# Design review: an antibody Fv against a bacterial DinB family protein

Target sequence: MFASSGLLDIHQRSHLSLQKLVDHCAGFSQEELSREIDGFGYPSIRHQLHHVIGAEHYWLGVLQGEMLVDEDPADMADIDALRAYRKRVVAKTVEYLQTADETELNTRRKVTAWGPREIELVPAHVILRTQTHIFQHQGQVAAMCRLLGRPISPGLDFPLT

Starting Fv: VH: EVQLVESGGSVVQPGRALRLSCAASGITLSDYNMYWVRQAPGKGLEWLGVIGYRNGNTYYADSVKGRFTISRDNSKNTLYLQMNSLRIEDTAVYYCAKLPSYLRPGEDETAVWGQGTTVTVSS VL: QSVLTQPRSVSGSPGQSVTISCTGTSSEVDRLLFISWYQQHPGKAPKFMIYDDSKRASGVPDRFSGSKSGNTASLIISGLQAEDEADYYCSSLMLDGNTVFGGGTQLTVL

Structure prediction before any mutation:
Amino acid sequence: MFASSGLLDIHQRSHLSLQKLVDHCAGFSQEELSREIDGFGYPSIRHQLHHVIGAEHYWLGVLQGEMLVDEDPADMADIDALRAYRKRVVAKTVEYLQTADETELNTRRKVTAWGPREIELVPAHVILRTQTHIFQHQGQVAAMCRLLGRPISPGLDFPLT
Amino acid sequence: EVQLVESGGSVVQPGRALRLSCAASGITLSDYNMYWVRQAPGKGLEWLGVIGYRNGNTYYADSVKGRFTISRDNSKNTLYLQMNSLRIEDTAVYYCAKLPSYLRPGEDETAVWGQGTTVTVSS
Amino acid sequence: QSVLTQPRSVSGSPGQSVTISCTGTSSEVDRLLFISWYQQHPGKAPKFMIYDDSKRASGVPDRFSGSKSGNTASLIISGLQAEDEADYYCSSLMLDGNTVFGGGTQLTVL
Repeated sequence: MFASSGLLDIHQRSHLSLQKLVDHCAGFSQEELSREIDGFGYPSIRHQLHHVIGAEHYWLGVLQGEMLVDEDPADMADIDALRAYRKRVVAKTVEYLQTADETELNTRRKVTAWGPREIELVPAHVILRTQTHIFQHQGQVAAMCRLLGRPISPGLDFPLT
Repeated sequence: EVQLVESGGSVVQPGRALRLSCAASGITLSDYNMYWVRQAPGKGLEWLGVIGYRNGNTYYADSVKGRFTISRDNSKNTLYLQMNSLRIEDTAVYYCAKLPSYLRPGEDETAVWGQGTTVTVSS
Repeated sequence: QSVLTQPRSVSGSPGQSVTISCTGTSSEVDRLLFISWYQQHPGKAPKFMIYDDSKRASGVPDRFSGSKSGNTASLIISGLQAEDEADYYCSSLMLDGNTVFGGGTQLTVL
């Protein structure tokens, strides 16, 4: 059982961490943000940040029964566009968690995902997955920042304070 | 036309309780997060708390947590603020409001405030 | 202290432009999401003016505009008119789901 207040706290702390990474990435030029680095499935910082934000947006749409169209990566040309996108998604998830029934959050149900596919999931697990997904990709972006010559300081782990 | 009309403000002694009402027309309160905000004389606006539209969960500012309770009666389309253990510093105009919200498209474009009701706490 | 800091007062003459700032404290700036602006005439409820940092609410004249740069949001009023004399509040949704208001700015039209 996951309380909505607990999920809100996890969401807040995860996004404080992601915001540090996004703010660090503001020091790169647009060319550097888009520069593709071999060995990554999302091969640039811009693609990585767009993907992690877009995944949260997508799964929130799945939970609400809506087909949410992801923002076009080309429309995310600079870091300020990515900041705005993140804030829109964060505000939606905060409101979802503030309004979701705790029974709803913790009850297995059928949803439609990835086109017409019907799967069974627990909404609380979906929220948790979107947040752990942030940290998975933050590790990749931190490596990219180092490879581009502008490493980020430590402190991207889940905040304890 | 959307209207929020607060009522129930009065002069009360410290330590007493008071319940404010917010009657809505042109808007269904159970469709929106609803807020209480107050304004002490000569001071700014202070957010007090919110009630969630689907689940009725409530969240409060630290200044009133444990003393104030927000509730809603959907059949009367009315929001309530129960204020217990009132203090002199609770003296204010109290507003109910719908503030910008983000989950559904277009809900960030609107905000609606009532006219306010005055609570005076004095001995 | 308010999380959002506004100047106590600003003034301008009719036809001029004024800017009202709204700055997040360094301890809370990372928790701010979207800035809204409200106008309040004496004895009246607040009126919704600006949302999403820079978008005008319905019915708001285009002489009112909003912007945000770094941790500072601005309400800009051009072509100042006597009826613009009011108190102005910025507001933000916070990362924890709470809403905060700035301390308010009294605009005087000289």

The site on the DinB family protein was mostly helical. The starting VH lay against target residues A91 to T99 and the following loop, while VL reached from Q12, L16 and Q19 across to K87 and R88.

Binder residues carry VH or VL, and unprefixed residues belong to the target. Numbering is sequential along each chain. The structures and binding effects, however plausible, were computed rather than measured. Each round edited the reference, meaning the best design up to that point.

## 1. VH N33Y/G52H/N57Q

For the VH N33Y/G52H/N57Q variant, predicted binding was far weaker than the reference's. All three original residues grazed the surface around Q98, and the variant could not be placed reliably. Crowding is plausible, but no single edit can be blamed.

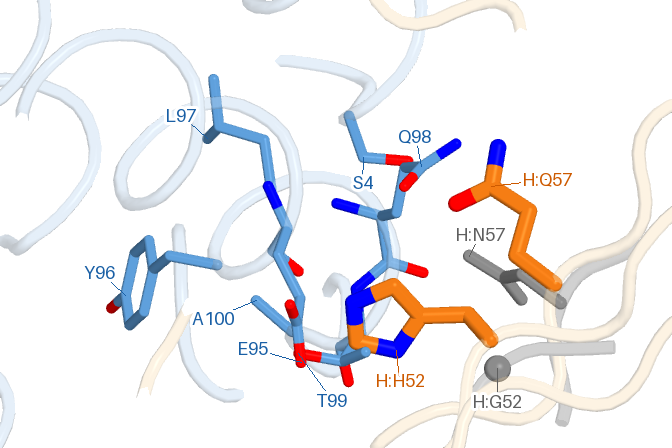
VH N57Q and VH G52H overlaid on the earlier pose near Q98 and T99, with old side chains gray, new ones orange and target residues blue. Only one of the repeated predictions is pictured each time, with dashes for its possible hydrogen bonds; only those that persist from model to model count as bonds in the text.

## 2. VH S101D

What VH S101D did to predicted binding was weaken it severely. The serine had lightly touched E95. Aspartate put a negative charge beside that carboxylate, and repulsion probably outweighed a new salt bridge from VL D53 to K87.

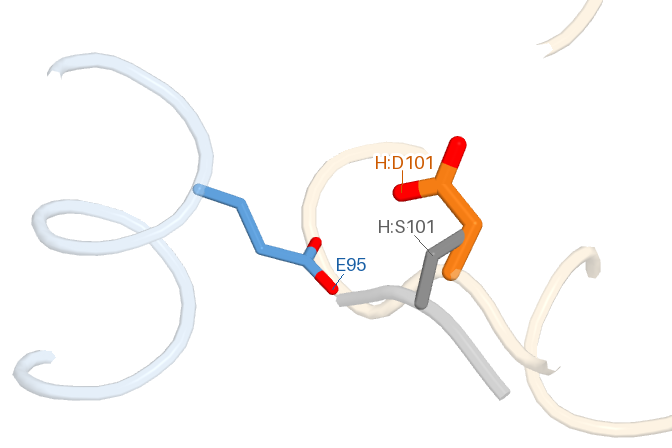
VH S101D beside target E95.

## 3. VH L103Y and VL R31S/F34W

With VH L103Y and VL R31S/F34W, the Fv was expected to bind much less tightly. VH L103 had nestled among L60, Q64, K92, E95 and Y96, while VL R31 rested against L16 and VL F34 against K87 and R88. No dependable pose emerged, leaving the cause unresolved.

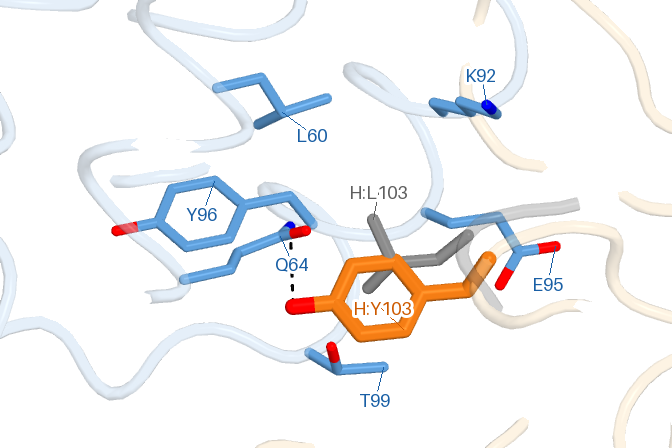
VH L103Y among target L60, Q64, K92, E95 and Y96.

## 4. VH R54F/N55W and VL G97M

The predicted effect of VH R54F/N55W with VL G97M on affinity was negligible, and the reference stayed. CDR-H2 traded a salt bridge to E104 and hydrogen bonds to the target backbone for aromatic packing: in a shifted pose, VH F54 met Q64 and R109, and VH W55 met A100, D101 and E104. VL M97 kept the backbone hydrogen bond to Q98. Gains and losses may have cancelled.

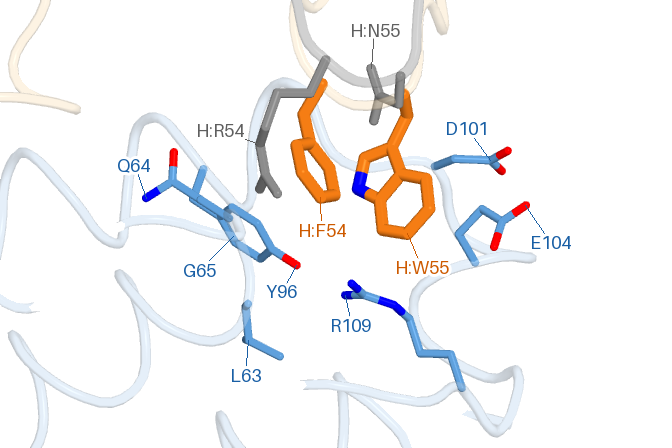
VH R54F/N55W near target Q64, D101, E104 and R109, with the old binder overlaid on the new pose.

## 5. VL D96Q

Swapped into the reference, VL D96Q boosted predicted binding and was carried forward. This CDR-L3 residue went from a backbone hydrogen bond with Q12 to packing against it. The longer, neutral amide may suit that surface better, although new contacts elsewhere, including VH V50 against Q98, could have contributed.

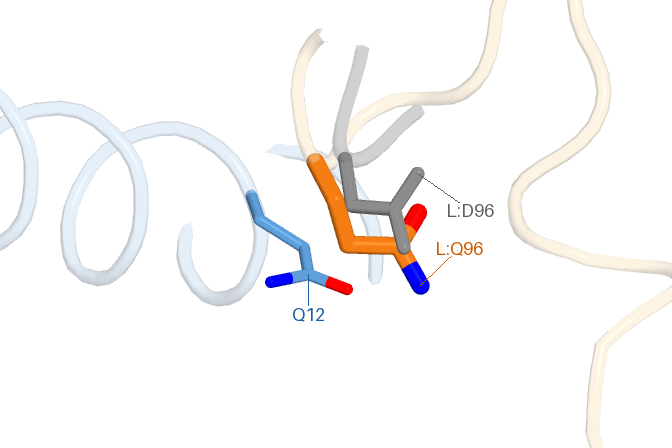
VL D96Q beside target Q12.

## 6. VH N57D/Y102F and VL L93V

For VH N57D/Y102F with VL L93V, expected binding was far weaker than the reference's. VH N57 had lain against T99 and D101, whereas the aspartate sat near the like charge of E102. Shortening VL L93 lost its packing with A91 and V94. VH F102 retained the A91 contact and backbone hydrogen bond to E95, but stopped packing against E95. Repulsion and lost packing could both have mattered.

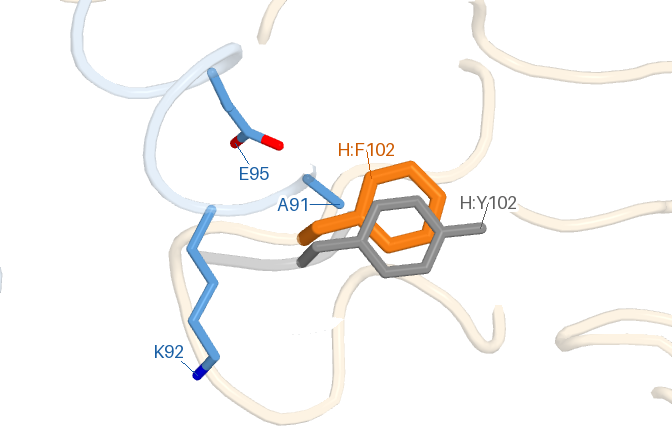
VH Y102F near target A91, K92 and E95.

## 7. VH R104T

What VH R104T did to modelled binding was weaken it greatly. The CDR-H3 arginine had no persistent target contact, while threonine made a backbone hydrogen bond to Q64. That local change does not explain the result, though packing was lost elsewhere at E95, Q98 and D101.

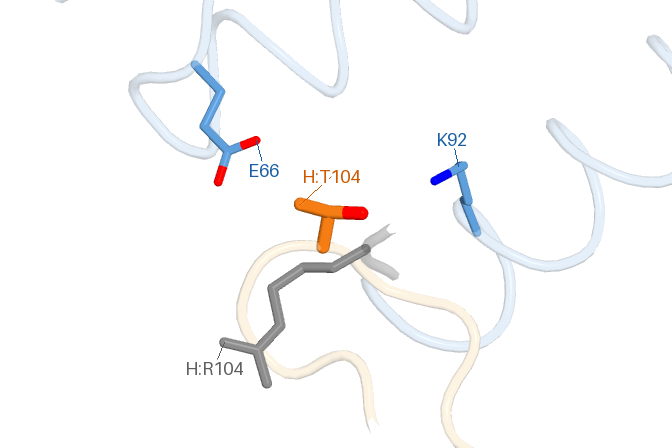
VH R104T with target E66 and K92.

## 8. VH L103W

With VH L103W, the Fv was expected to bind far less tightly. Leucine had fitted against K92, E95 and Y96, its backbone hydrogen-bonded to E95. The variant had no reliable pose, suggesting that the rigid indole was too large for this space.

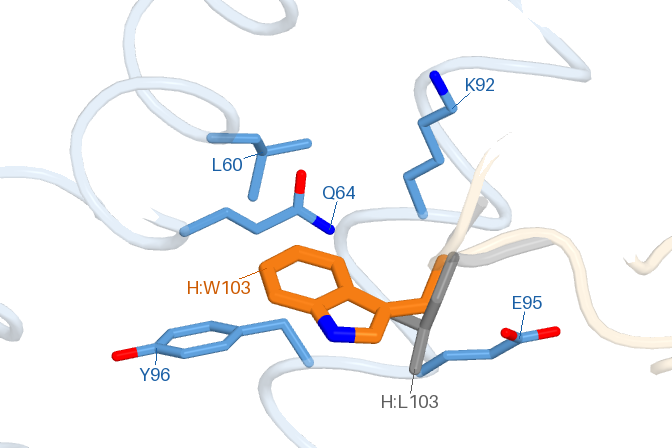
VH L103W among target L60, Q64, K92, E95 and Y96.

## 9. VH G52A

The computed effect of VH G52A on affinity was detrimental. The CDR-H2 glycine had only brushed T99. Alanine packed against it, but neighbouring contacts rearranged, and VH V50, VH R54 and VH N57 lost packing with Q98, Y96 and D101 respectively. Even a methyl group apparently disturbed the loop's seating.

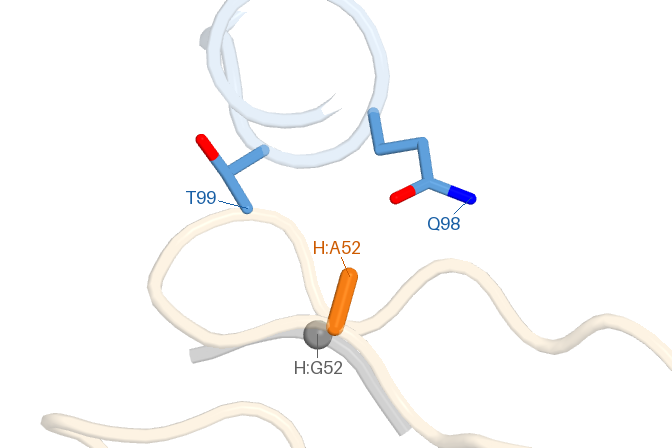
VH G52A near target Q98 and T99, with the old binder overlaid on the new pose.

## 10. VH G52Q

Introduced into the reference, VH G52Q sharply impaired predicted binding. Glutamine packed against E95 and T99 and hydrogen-bonded to Q98, but the pose shifted and the same neighbouring contacts disappeared as with alanine. Making room for it probably cost more than its contacts returned.

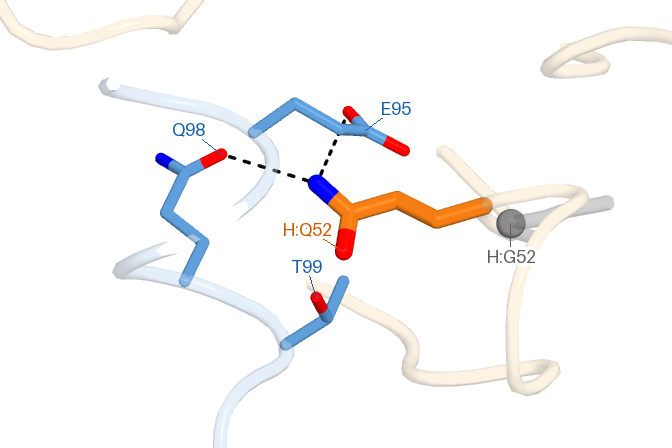
VH G52Q near target E95, Q98 and T99, with the old binder overlaid on the new pose.

## 11. VH D108Y

For the VH D108Y variant, predicted binding was stronger than the reference's, and the edit was kept. This CDR-H3 position gave up its salt bridge to R88 without finding a steady replacement, so its own contacts do not explain the gain. The benefit may have been indirect: VH N55 gained a hydrogen bond to the T99 backbone, and VL F34 reached A84.

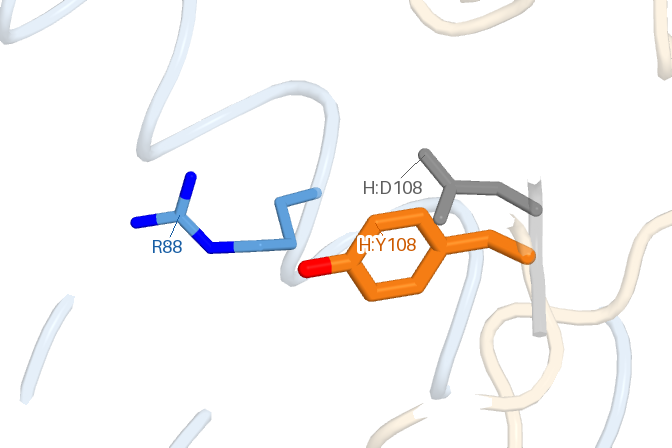
VH D108Y with target R88.

## 12. VH T58P

With VH T58P, the Fv was expected to bind about as tightly, and the edit was not kept. Threonine had skimmed Q98, and proline made no lasting contact. Nearby CDR-H2 contacts were exchanged, but the position itself seemed peripheral.

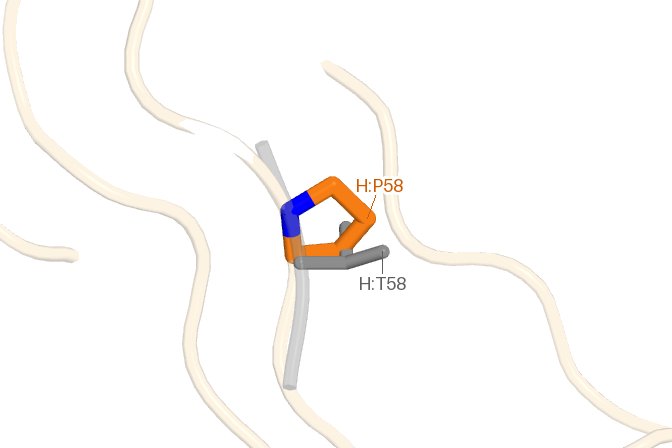
VH T58P, with no target residue close enough to be drawn.

## 13. VL L93R

VL L93R left predicted binding about where it was, so leucine stayed. It had packed against A91, V94 and E95, whereas arginine touched only E95 and formed a salt bridge with it. The charge pair may have offset the lost hydrophobic contact. Elsewhere, the bridge from VL D53 to K87 disappeared.

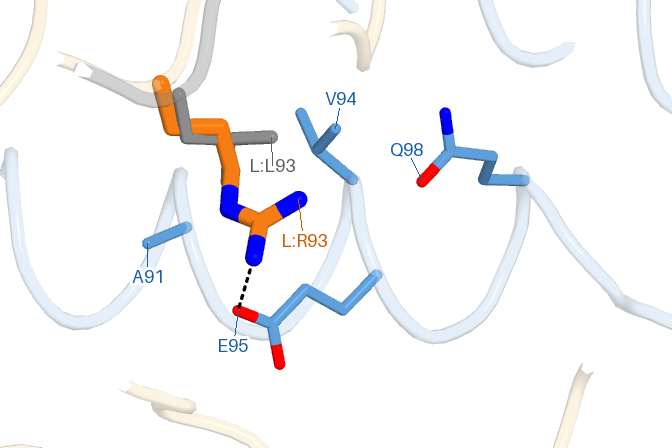
VL L93R near target A91, V94, E95 and Q98.

## 14. VH G52E

The predicted effect of VH G52E on affinity was strongly detrimental. Glutamate pressed against T99, which glycine had merely grazed, and packing was lost elsewhere at A84, V94 and Q98. Since neutral glutamine also fared badly, size was a likelier cause than charge.

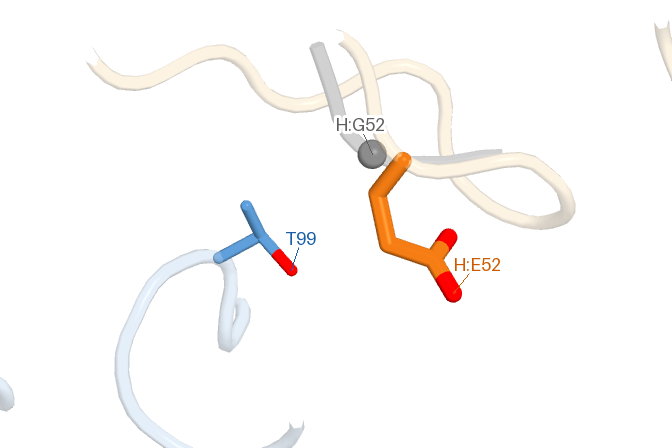
VH G52E beside target T99.

## 15. VH N33H and VL F34P/T99Y

Swapped into the reference, VH N33H and VL F34P/T99Y boosted predicted binding, and all were carried forward. In CDR-H1, asparagine had scarcely reached E95 and Q98. Histidine packed against E95 and T99, hydrogen-bonding to T99 and the E95 backbone, as suits a ring offering both flat surface and polar nitrogens. In CDR-L1, proline kept the K87 contact and exchanged A84 and R88 for A91. Neither VL T99 nor VL Y99 steadily touched the target.

Hydrogen bonds also appeared from VH Y35 to Q98 and from VH Y53 to Q64. Histidine offered the most visible explanation, but no variant isolated it.

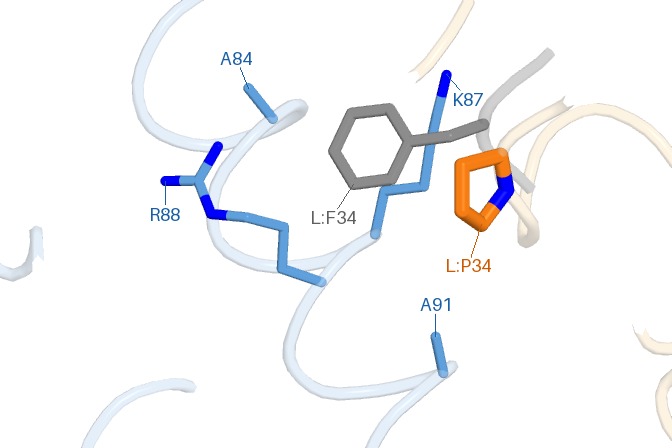
VL F34P near target A84, K87, R88 and A91.

## 16. VH R104T and VL E28F/G97L

For VH R104T with VL E28F/G97L, expected binding was far weaker than the reference's. VH R104 now formed a salt bridge with E66, which threonine hardly reached. VL E28F replaced a backbone hydrogen bond to Q19 with packing against Q12 and L16, and VL G97L replaced one to Q98 with packing there. VH R104T had been harmful alone and may have been enough to cause the drop.

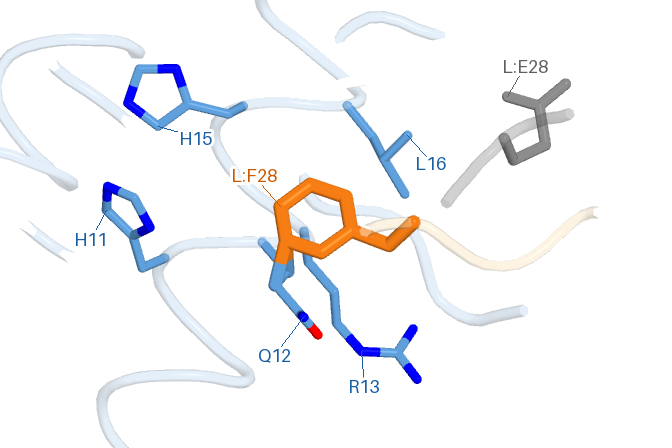
VL E28F near target Q12, H15 and L16, with the old binder overlaid on the new pose.

## 17. VH R54N/N57Y/Y102W

What VH R54N/N57Y/Y102W did to computed binding was weaken it substantially. Replacing VH R54 removed a salt bridge to E66 and a hydrogen bond to the Q64 backbone. VH Y57 lay along T99 to D101 but lacked asparagine's hydrogen bonds to E104 and the T99 backbone. VH W102 preserved tyrosine's contacts, so the polar losses in CDR-H2 were the likelier cause.

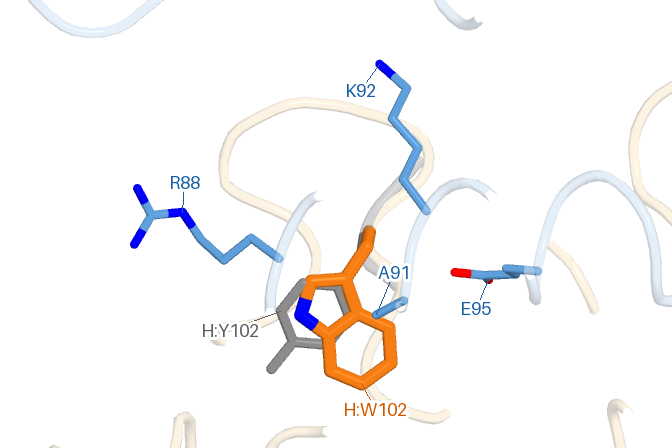
VH Y102W near target R88, A91, K92 and E95.

## The best design and what the target favored

The best design combined VH N33H/D108Y with VL F34P/D96Q/T99Y. It was predicted to bind far better than the starting Fv, through a confidently modelled interface.

Final Fv: VH: EVQLVESGGSVVQPGRALRLSCAASGITLSDYHMYWVRQAPGKGLEWLGVIGYRNGNTYYADSVKGRFTISRDNSKNTLYLQMNSLRIEDTAVYYCAKLPSYLRPGEYETAVWGQGTTVTVSS VL: QSVLTQPRSVSGSPGQSVTISCTGTSSEVDRLLPISWYQQHPGKAPKFMIYDDSKRASGVPDRFSGSKSGNTASLIISGLQAEDEADYYCSSLMLQGNYVFGGGTQLTVL

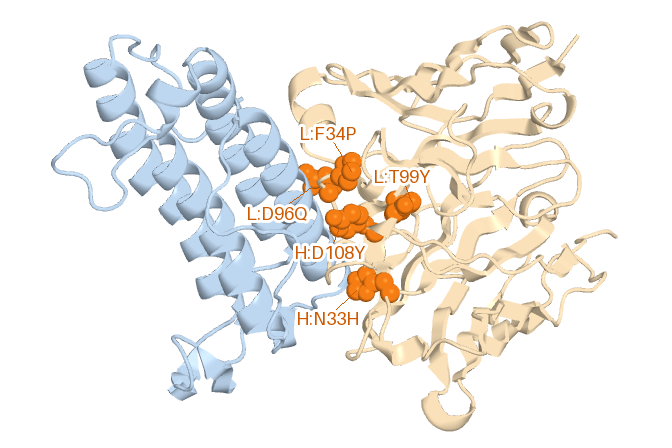
The final complex, with the target pale blue, the binder pale orange and side chains that differ from the start as orange spheres.

The predictions favored a close fit along the helix from K87 to T99. An aromatic VH Y102 covered R88, A91 and K92, the aliphatic VH L103 fitted beside Y96, and VL L33 and VL L93 covered V90, A91 and V94. Hydrogen-bonding side chains at VH H33, VH Y35 and VH S101 served E95, Q98 and T99.

Around that core, the models favored complementary polar groups: VH R54 and VH R104 at E66, the amides of VH N55 and VH N57 at E104, and neutral VL Q96 at Q12. Acidic VL D52 and VL D53 paired with R88 and K87, although those positions were never varied.

The clearest things to avoid were adding a side chain at VH G52, enlarging VH L103 to a bulky aromatic, placing an acid at VH S101 beside E95, and replacing VH R104 with threonine. An extra contact or salt bridge was no guarantee of better predicted binding, so each edit is best judged by its effect on the whole interface.